# Minibinder mutations against a YhgA-like domain

The target is a putative transposase, a YhgA-like domain-containing protein from Gammaproteobacteria.

Target sequence: MSAPHHKHHDTGYKELFSYPEFVQQLIEGFAPPDIAQLMDFTQLKQHSSYYITPMFEEKIEDVVWSVEVTWEGITQEVYLYILLEFQSSVDHTMPIRMMHYVACFYSELLKQKVITPSQGLPPIFPVVLYNGAHPWTPPLDIFDLVQPTPPAFLQRYLWR

Starting binder sequence: MVLASKIKSATKKNGSSVELEVSLYPGYFYLELNFITKKGEKDRLYIIIPAFDGAEENFDEIFDNFFKLALRLLEYKN

The two are predicted to dock like this:
């Protein structure tokens, strides 16, 4: 029960993932070692969420970071999009919402001229942090919601 | 279904503890962290994060890295 546990002291996970050392450790956890070694964590940057236009939200809580990856002389920015779901119930449409947020983030990057279509879209890694009372059960991948499983020839066209 | 799964706990001298369970599904990791702080406060965090190709064959190394993160998070919460 969380009633008075949130005193004036820092206890929130949003603040926790505003510290670059925790974000770096998260990335180093899931990234393969040979990829993590190519990342320049001195260029780990937090981005303001006001650059993202929420389409569904009453209130979306997110934390966005980027890190530079250099491979064979080419440097790319990779984005980590952390969605904070501090609710008592699980949203079974989360994969649809996540796809929408990622699309909105790409659109905002183009609108602000941070990227151009000819340069290509940067990778965005969506992460969900959830602290509700019940275990998280929805899949992260929207295609796990596509049921019954389509034949192989249809599956390749579902992602066009 | 679950391609790999592992669970591990640690208890510190001050009585605080963390339990980490990592489950690998096609395309993503599902982490469950259960904390007990030095003051006895309980907290639970789920992290759902994408998995790269090769995650299953590197699962033990990935788990150890997540466990280091879990220990660091426990220290922060204390």
């Amino acid at each position: 029960m969380s009633a008075p546990h949130h005193k004036h002291h820092d206890t929130g996970y949003k603040e926790l993932f505003s510290y670059p050392e925790f974000v770096q450790q998260l990335i180093e956890g899931f990234a393969p070692p040979d990829i993590a070694q190519l990342m320049d964590f001195t260029q780990l940057k937090q981005h303001s969420s006001y650059y993202i236009t929420p389409m569904f939200e009453e209130k979306i809580e997110d934390v966005v970071w980027s890190v530079e990856v250099t491979w064979e002389g080419i440097t790319q920015e990779v984005y980590l999009y952390i969605l904070l779901e501090f609710q008592s119930s699980v949203d079974h449409t989360m994969p649809i919402r996540m796809m929408h947020y990622v699309a909105c983030f790409y659109s905002e990057l183009l609108k602000q001229k941070v990227i151009t279509p000819s340069q290509g879209l940067p990778p965005i890694f969506p992460v969900v942090l959830y602290n509700g009372a019940h275990p998280w059960t929805p899949p992260l991948d929207i295609f796990d919601l596509v049921q019954p499983t389509p034949p192989a020839f249809l599956q390749r066209y579902l992602w066009r | 279904m679950v391609l790999a799964s592992k669970i591990k706990s640690a208890t510190k001298k001050n009585g605080s503890s963390v339990e980490l369970e990592v489950s690998l599904y096609p395309g993503y990791f599902y982490l469950e962290l259960n904390f007990i702080t030095k003051k006895g406060e309980k907290d639970r965090l789920y992290i759902i994060i994408p998995a790269f190709d090769g995650a299953e064959e590197n699962f033990d190394e990935i788990f150890d890295n997540f466990f280091k993160l879990a220990l660091r998070l426990l220290e922060y919460k204390n």

All structures and outcomes here are computed rather than measured, and real binding may differ.

## L69->S

Problem: Binder L69, in the helix, rests against target Q25 and L26. What happens with a small, polar serine?

Solution: The mutation is predicted to be neutral, and the starting design remains the incumbent. Serine loses target L26 but hydrogen-bonds to Q25, which may compensate.

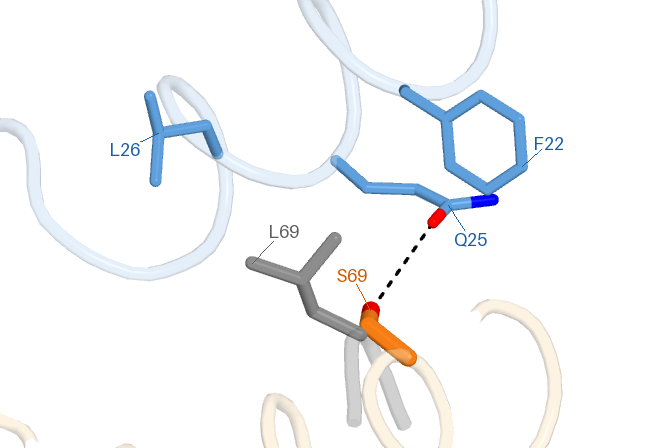
L69->S, with the old side chain gray, the new one orange, and target F22, Q25 and L26 blue. These views use one predicted model apiece and draw its polar contacts as dashes; the text follows the consensus of the predictions, so the two can differ.

## D43->F

Problem: On strand 4, binder D43 touches and hydrogen-bonds to target Y13. How does phenylalanine compare?

Solution: It ranks about the same and is not kept. The ring only grazes target Y13, so the lost hydrogen bond seems dispensable.

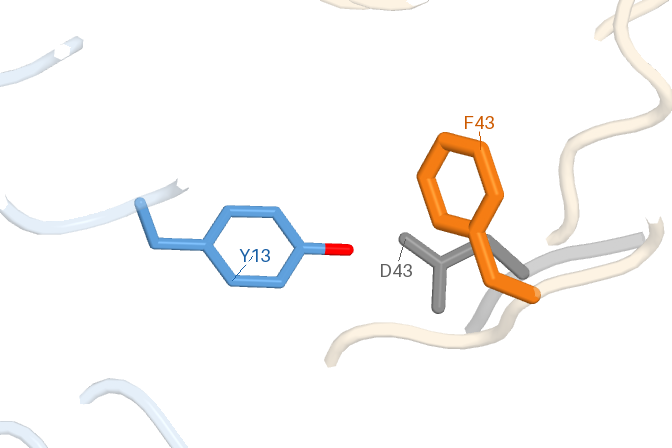
D43->F beside target Y13.

## Y76->F

Problem: Binder Y76, late in the helix, lies against target L16, Y19 and F22. What does removing its hydroxyl do?

Solution: Predicted affinity hardly moves, and tyrosine stays. Phenylalanine meets the same residues, suggesting that the ring does the packing.

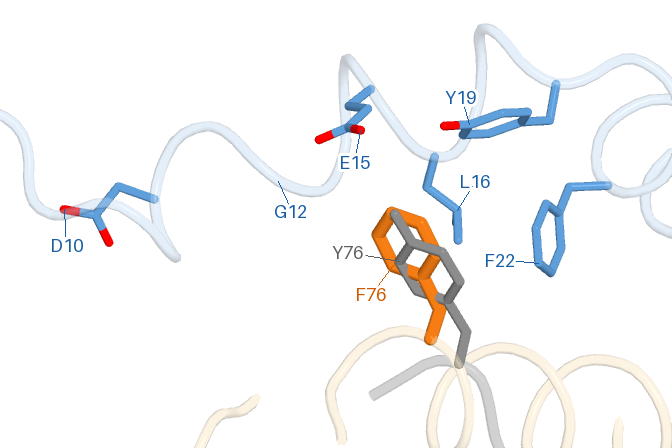
Y76->F near target L16, Y19 and F22.

## N65->H

Problem: In the binder's helix, N65 touches target G29 and hydrogen-bonds to the backbone of target E28. How does histidine fare?

Solution: The mutant ranks level with the incumbent, which stands. Histidine keeps the contact with target G29 but loses the hydrogen bond, which apparently adds little.

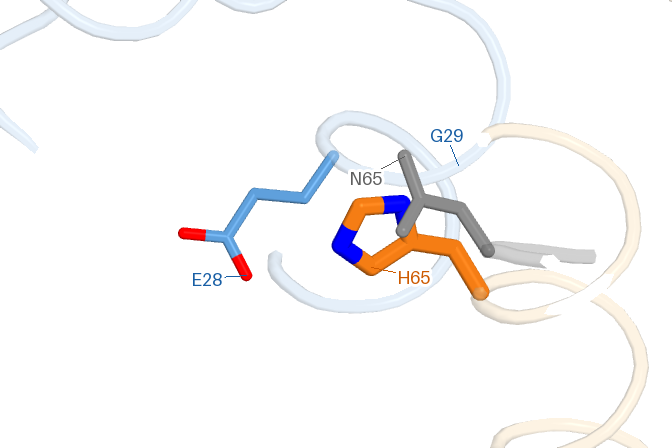
N65->H with target E28 and G29.

## F52->Q

Problem: From a loop, binder F52 nestles among target F30, A31, P32, I35 and F125. What follows from a polar glutamine?

Solution: The modelled interaction is about as strong, and phenylalanine is retained. Glutamine merely brushes target P32. The contacts do not explain why losing so much packing costs so little.

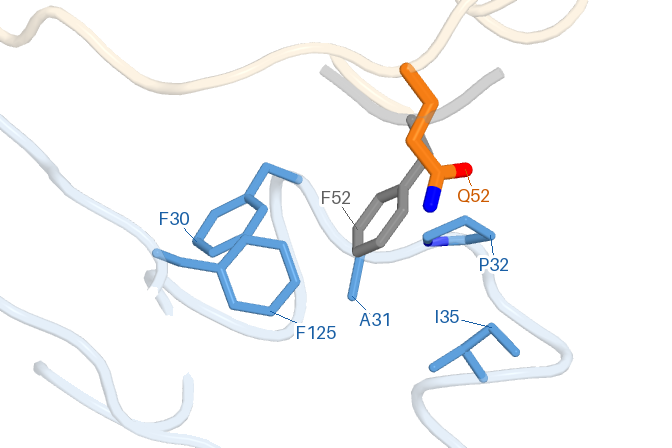
F52->Q among target F30, A31, P32, I35 and F125.

## L69->M

Problem: What if binder L69, lying against target helix residues Q25 and L26, becomes a flexible methionine?

Solution: The predicted effect is neutral, so leucine stays. Methionine reaches both partners. Since serine also ranks similarly, this position seems tolerant of both size and polarity.

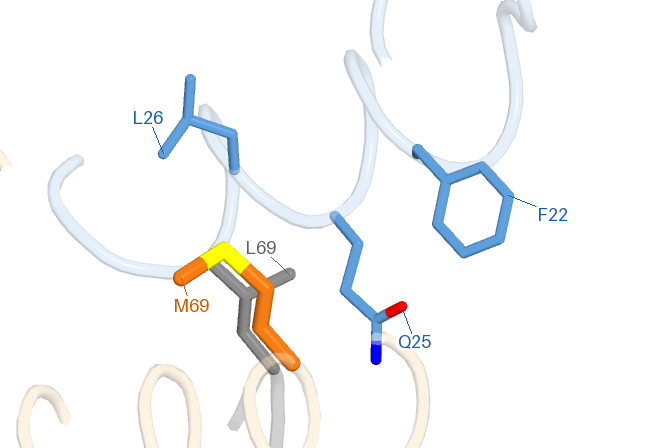
L69->M facing target F22, Q25 and L26.

## Y28->L

Problem: Binder Y28, on strand 3, leans on target loop residue L140. How does an aliphatic leucine rank?

Solution: It ranks alongside the incumbent without replacing it. Leucine still touches target L140, so that contact probably needs no ring.

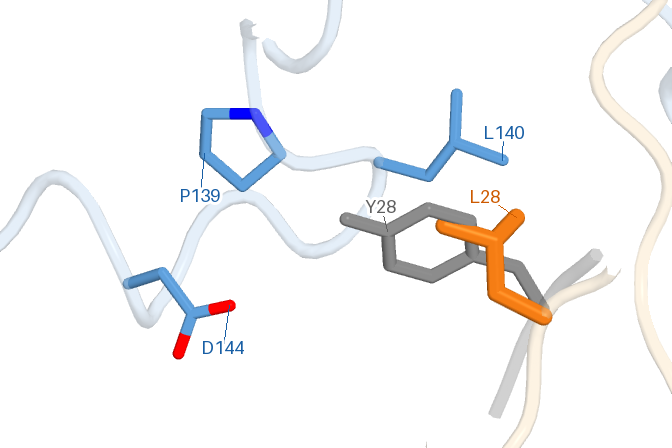
Y28->L near target P139, L140 and D144.

## Y46->I

Problem: On strand 4, binder Y46 forms a backbone hydrogen bond with target Y130 and packs against Y130 and P135. What does isoleucine change?

Solution: Predicted affinity is similar, and the mutation is set aside. Isoleucine trades target P135 for W136 and keeps both interactions with Y130. Strand pairing uses main-chain atoms, which may explain the tolerance.

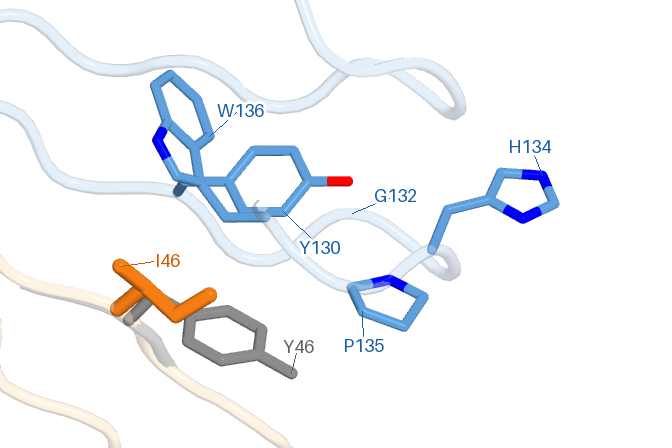
Y46->I alongside target Y130, P135 and W136.

## D43->V

Problem: Binder D43 offers target Y13 a hydrogen bond from strand 4. What is the effect of a nonpolar valine?

Solution: The ranking barely shifts, leaving aspartate in place. Like phenylalanine, valine makes only glancing contact with target Y13, again suggesting that the bond is optional.

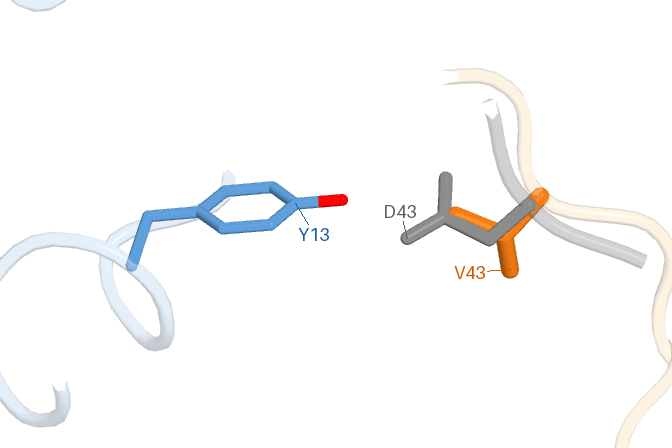
D43->V next to target Y13.

## I47->R

Problem: Binder I47, on strand 4, sits against target strand residue L129. How does a long, charged arginine fare?

Solution: This mutant ranks far worse and is dropped. No reliable bound arrangement is predicted, so its contacts cannot be described. A plausible cause is the cost of burying a charge against hydrophobic target L129, right between the residues that pair the strands.

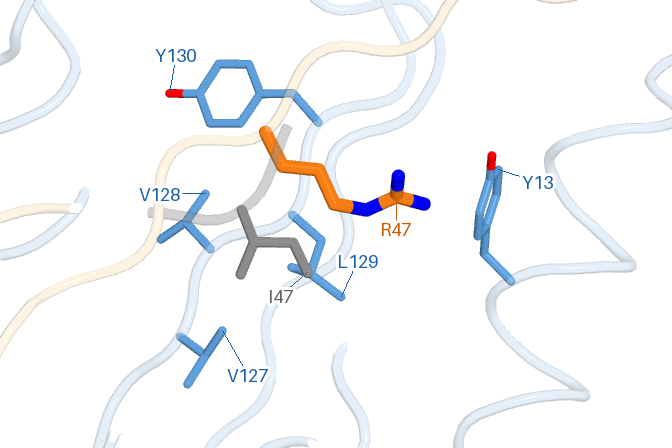
I47->R with target Y13, V128, L129 and Y130.

## I49->T

Problem: Further along strand 4, binder I49 contacts target L26, F30 and V127. What happens with a smaller, more polar threonine?

Solution: The modelled interaction gets stronger, and this mutant becomes the incumbent. Threonine keeps target F30 and V127 but no longer reaches L26, while binder P50 gains target F30 and loses P126. A compact side chain that retains strand-friendly beta-branching may let this segment settle better.

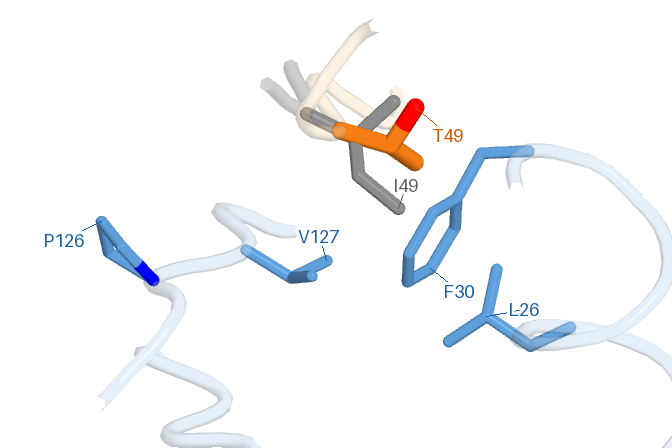
I49->T among target L26, F30, P126 and V127.

## I62->V

Problem: In the helix, binder I62 only skims target G29. What does shortening it to valine do?

Solution: Against the incumbent, now carrying I49->T, the mutation is predicted to be neutral and is not adopted. Valine also just skims target G29, so the position is probably peripheral.

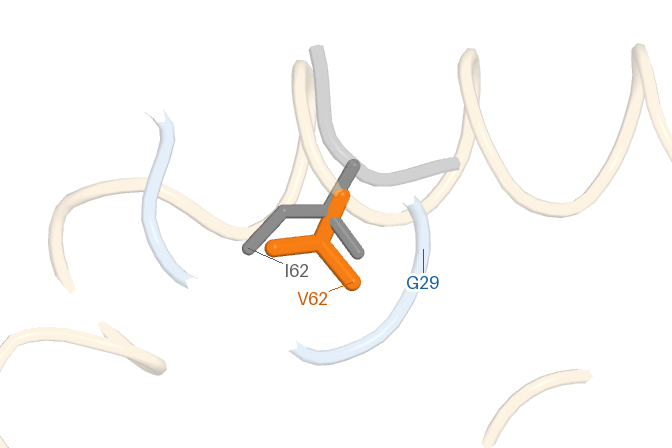
I62->V near target G29.

## Y30->I

Problem: Binder Y30, on strand 3, lies against target loop residue W136 and hydrogen-bonds to its backbone. How does isoleucine compare?

Solution: Predicted affinity is higher, and Y30->I joins I49->T in the incumbent. Isoleucine gives up the hydrogen bond but still touches target W136. Among other shifts, binder Y46 gains target W136 and binder Y28 gains target P139. The smaller hydrophobic side chain may let the target loop fit more closely against the binder's sheet.

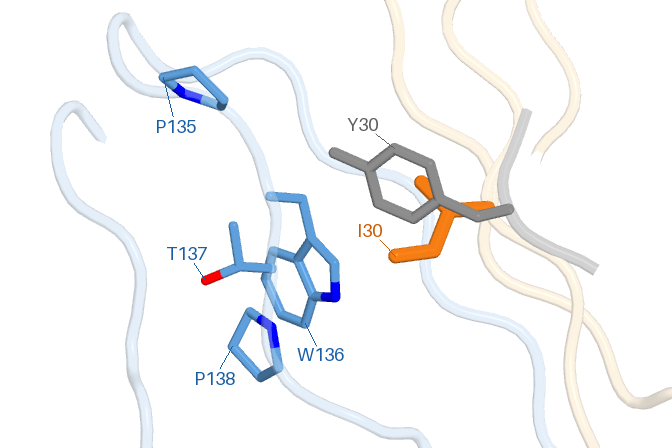
Y30->I beside target P135, W136, T137 and P138.

## Y28->E

Problem: On strand 3, binder Y28 now touches target P139 and L140. What does a negatively charged glutamate do here?

Solution: The modelled interaction is essentially unchanged, and the incumbent holds. Glutamate keeps target L140 but loses P139. Together with the leucine result, this suggests a permissive position at the rim.

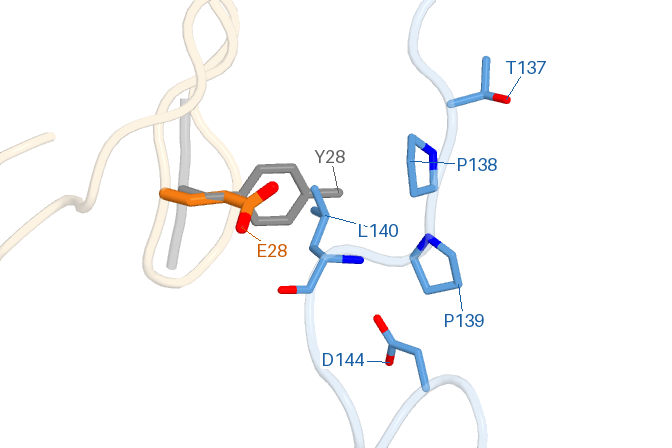
Y28->E near target P139, L140 and D144.

## F29->Y

Problem: Binder F29, on strand 3, meets target F30. What comes of adding a hydroxyl?

Solution: The two designs rank about equally, so phenylalanine remains. Tyrosine preserves the contact with target F30, presumably through the ring they share.

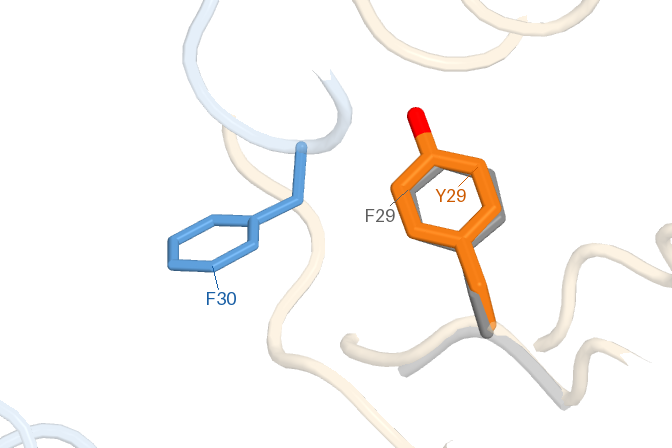
F29->Y against target F30.

## L45->W

Problem: Binder L45, on strand 4, rests on target Y13. How does a larger tryptophan rank?

Solution: It ranks worse, and leucine is kept. Tryptophan hydrogen-bonds to target Y13 and packs against Y13 and L16, but binder D43 loses its packing with target Y13 and binder K77 its hydrogen bond there. The bulky ring may disturb its neighbors more than its own contacts repay.

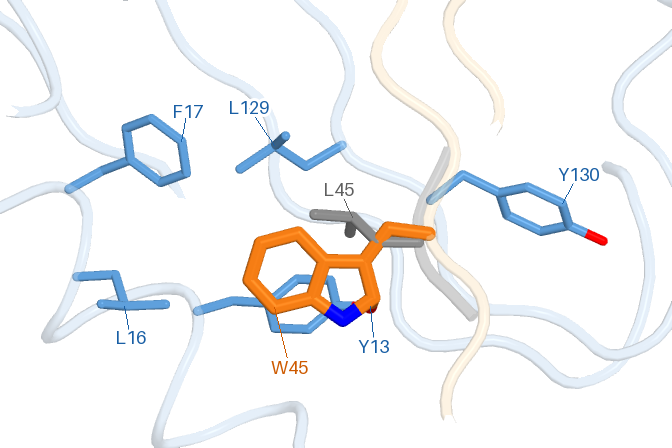
L45->W among target Y13, L16, F17 and L129.

## T49->M

Problem: Binder T49, on strand 4, touches target F30 and V127. What happens with a longer, nonpolar methionine?

Solution: The mutation is predicted to be deleterious, so threonine stays. Methionine adds contact with target L26, while binder P50 loses target F30. Isoleucine shows the same pattern and also ranks below threonine, suggesting that larger side chains here hinder the neighboring proline's fit.

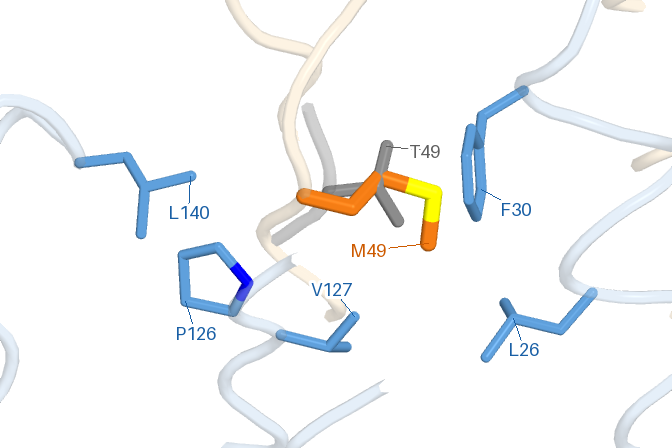
T49->M with target L26, F30 and V127.

## I49->T + Y30->I

The best design carries I49->T + Y30->I and ranks far better than the start, with a confidently predicted interface.

Final binder sequence: MVLASKIKSATKKNGSSVELEVSLYPGYFILELNFITKKGEKDRLYIITPAFDGAEENFDEIFDNFFKLALRLLEYKN

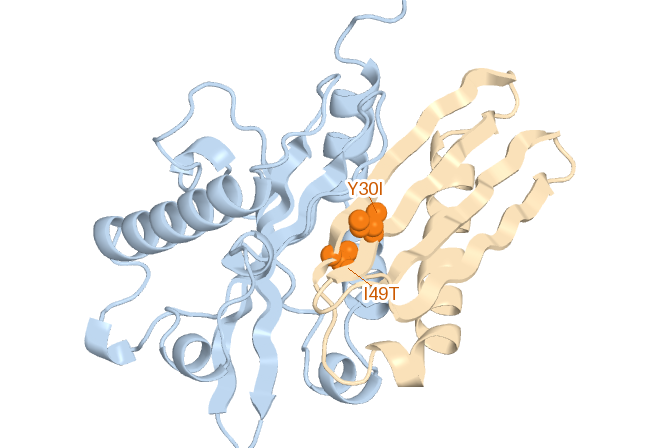
The whole final complex, with the target pale blue, the binder pale orange and the side chains of I49->T + Y30->I as orange spheres.

## What this target wants from a binder

The predictions favor a binder strand that pairs with the target's, through backbone hydrogen bonds from binder positions 46 and 48 to target Y130 and V128. Along that strand, they favor a moderate-sized leucine at 45 against target Y13, a hydrophobic isoleucine at 47 against target L129, and a compact threonine at 49 against target F30 and V127. On the neighboring binder strand, isoleucine at 30 suits target W136 better than tyrosine does.

The binder's helix adds largely hydrophobic packing, with F66, L69, L73 and Y76 covering a surface that includes target L16, F22, L26 and F30. The substitutions tried singly at binder positions 28, 29, 43, 46, 52, 62, 65, 69 and 76 are predicted to be neutral, even where a side-chain hydrogen bond disappears.

The predictions disfavor arginine at binder position 47 most of all, and also tryptophan at 45 and methionine at 49. At 45 and 49, they prefer a modest side chain to a larger one that reaches more of the target.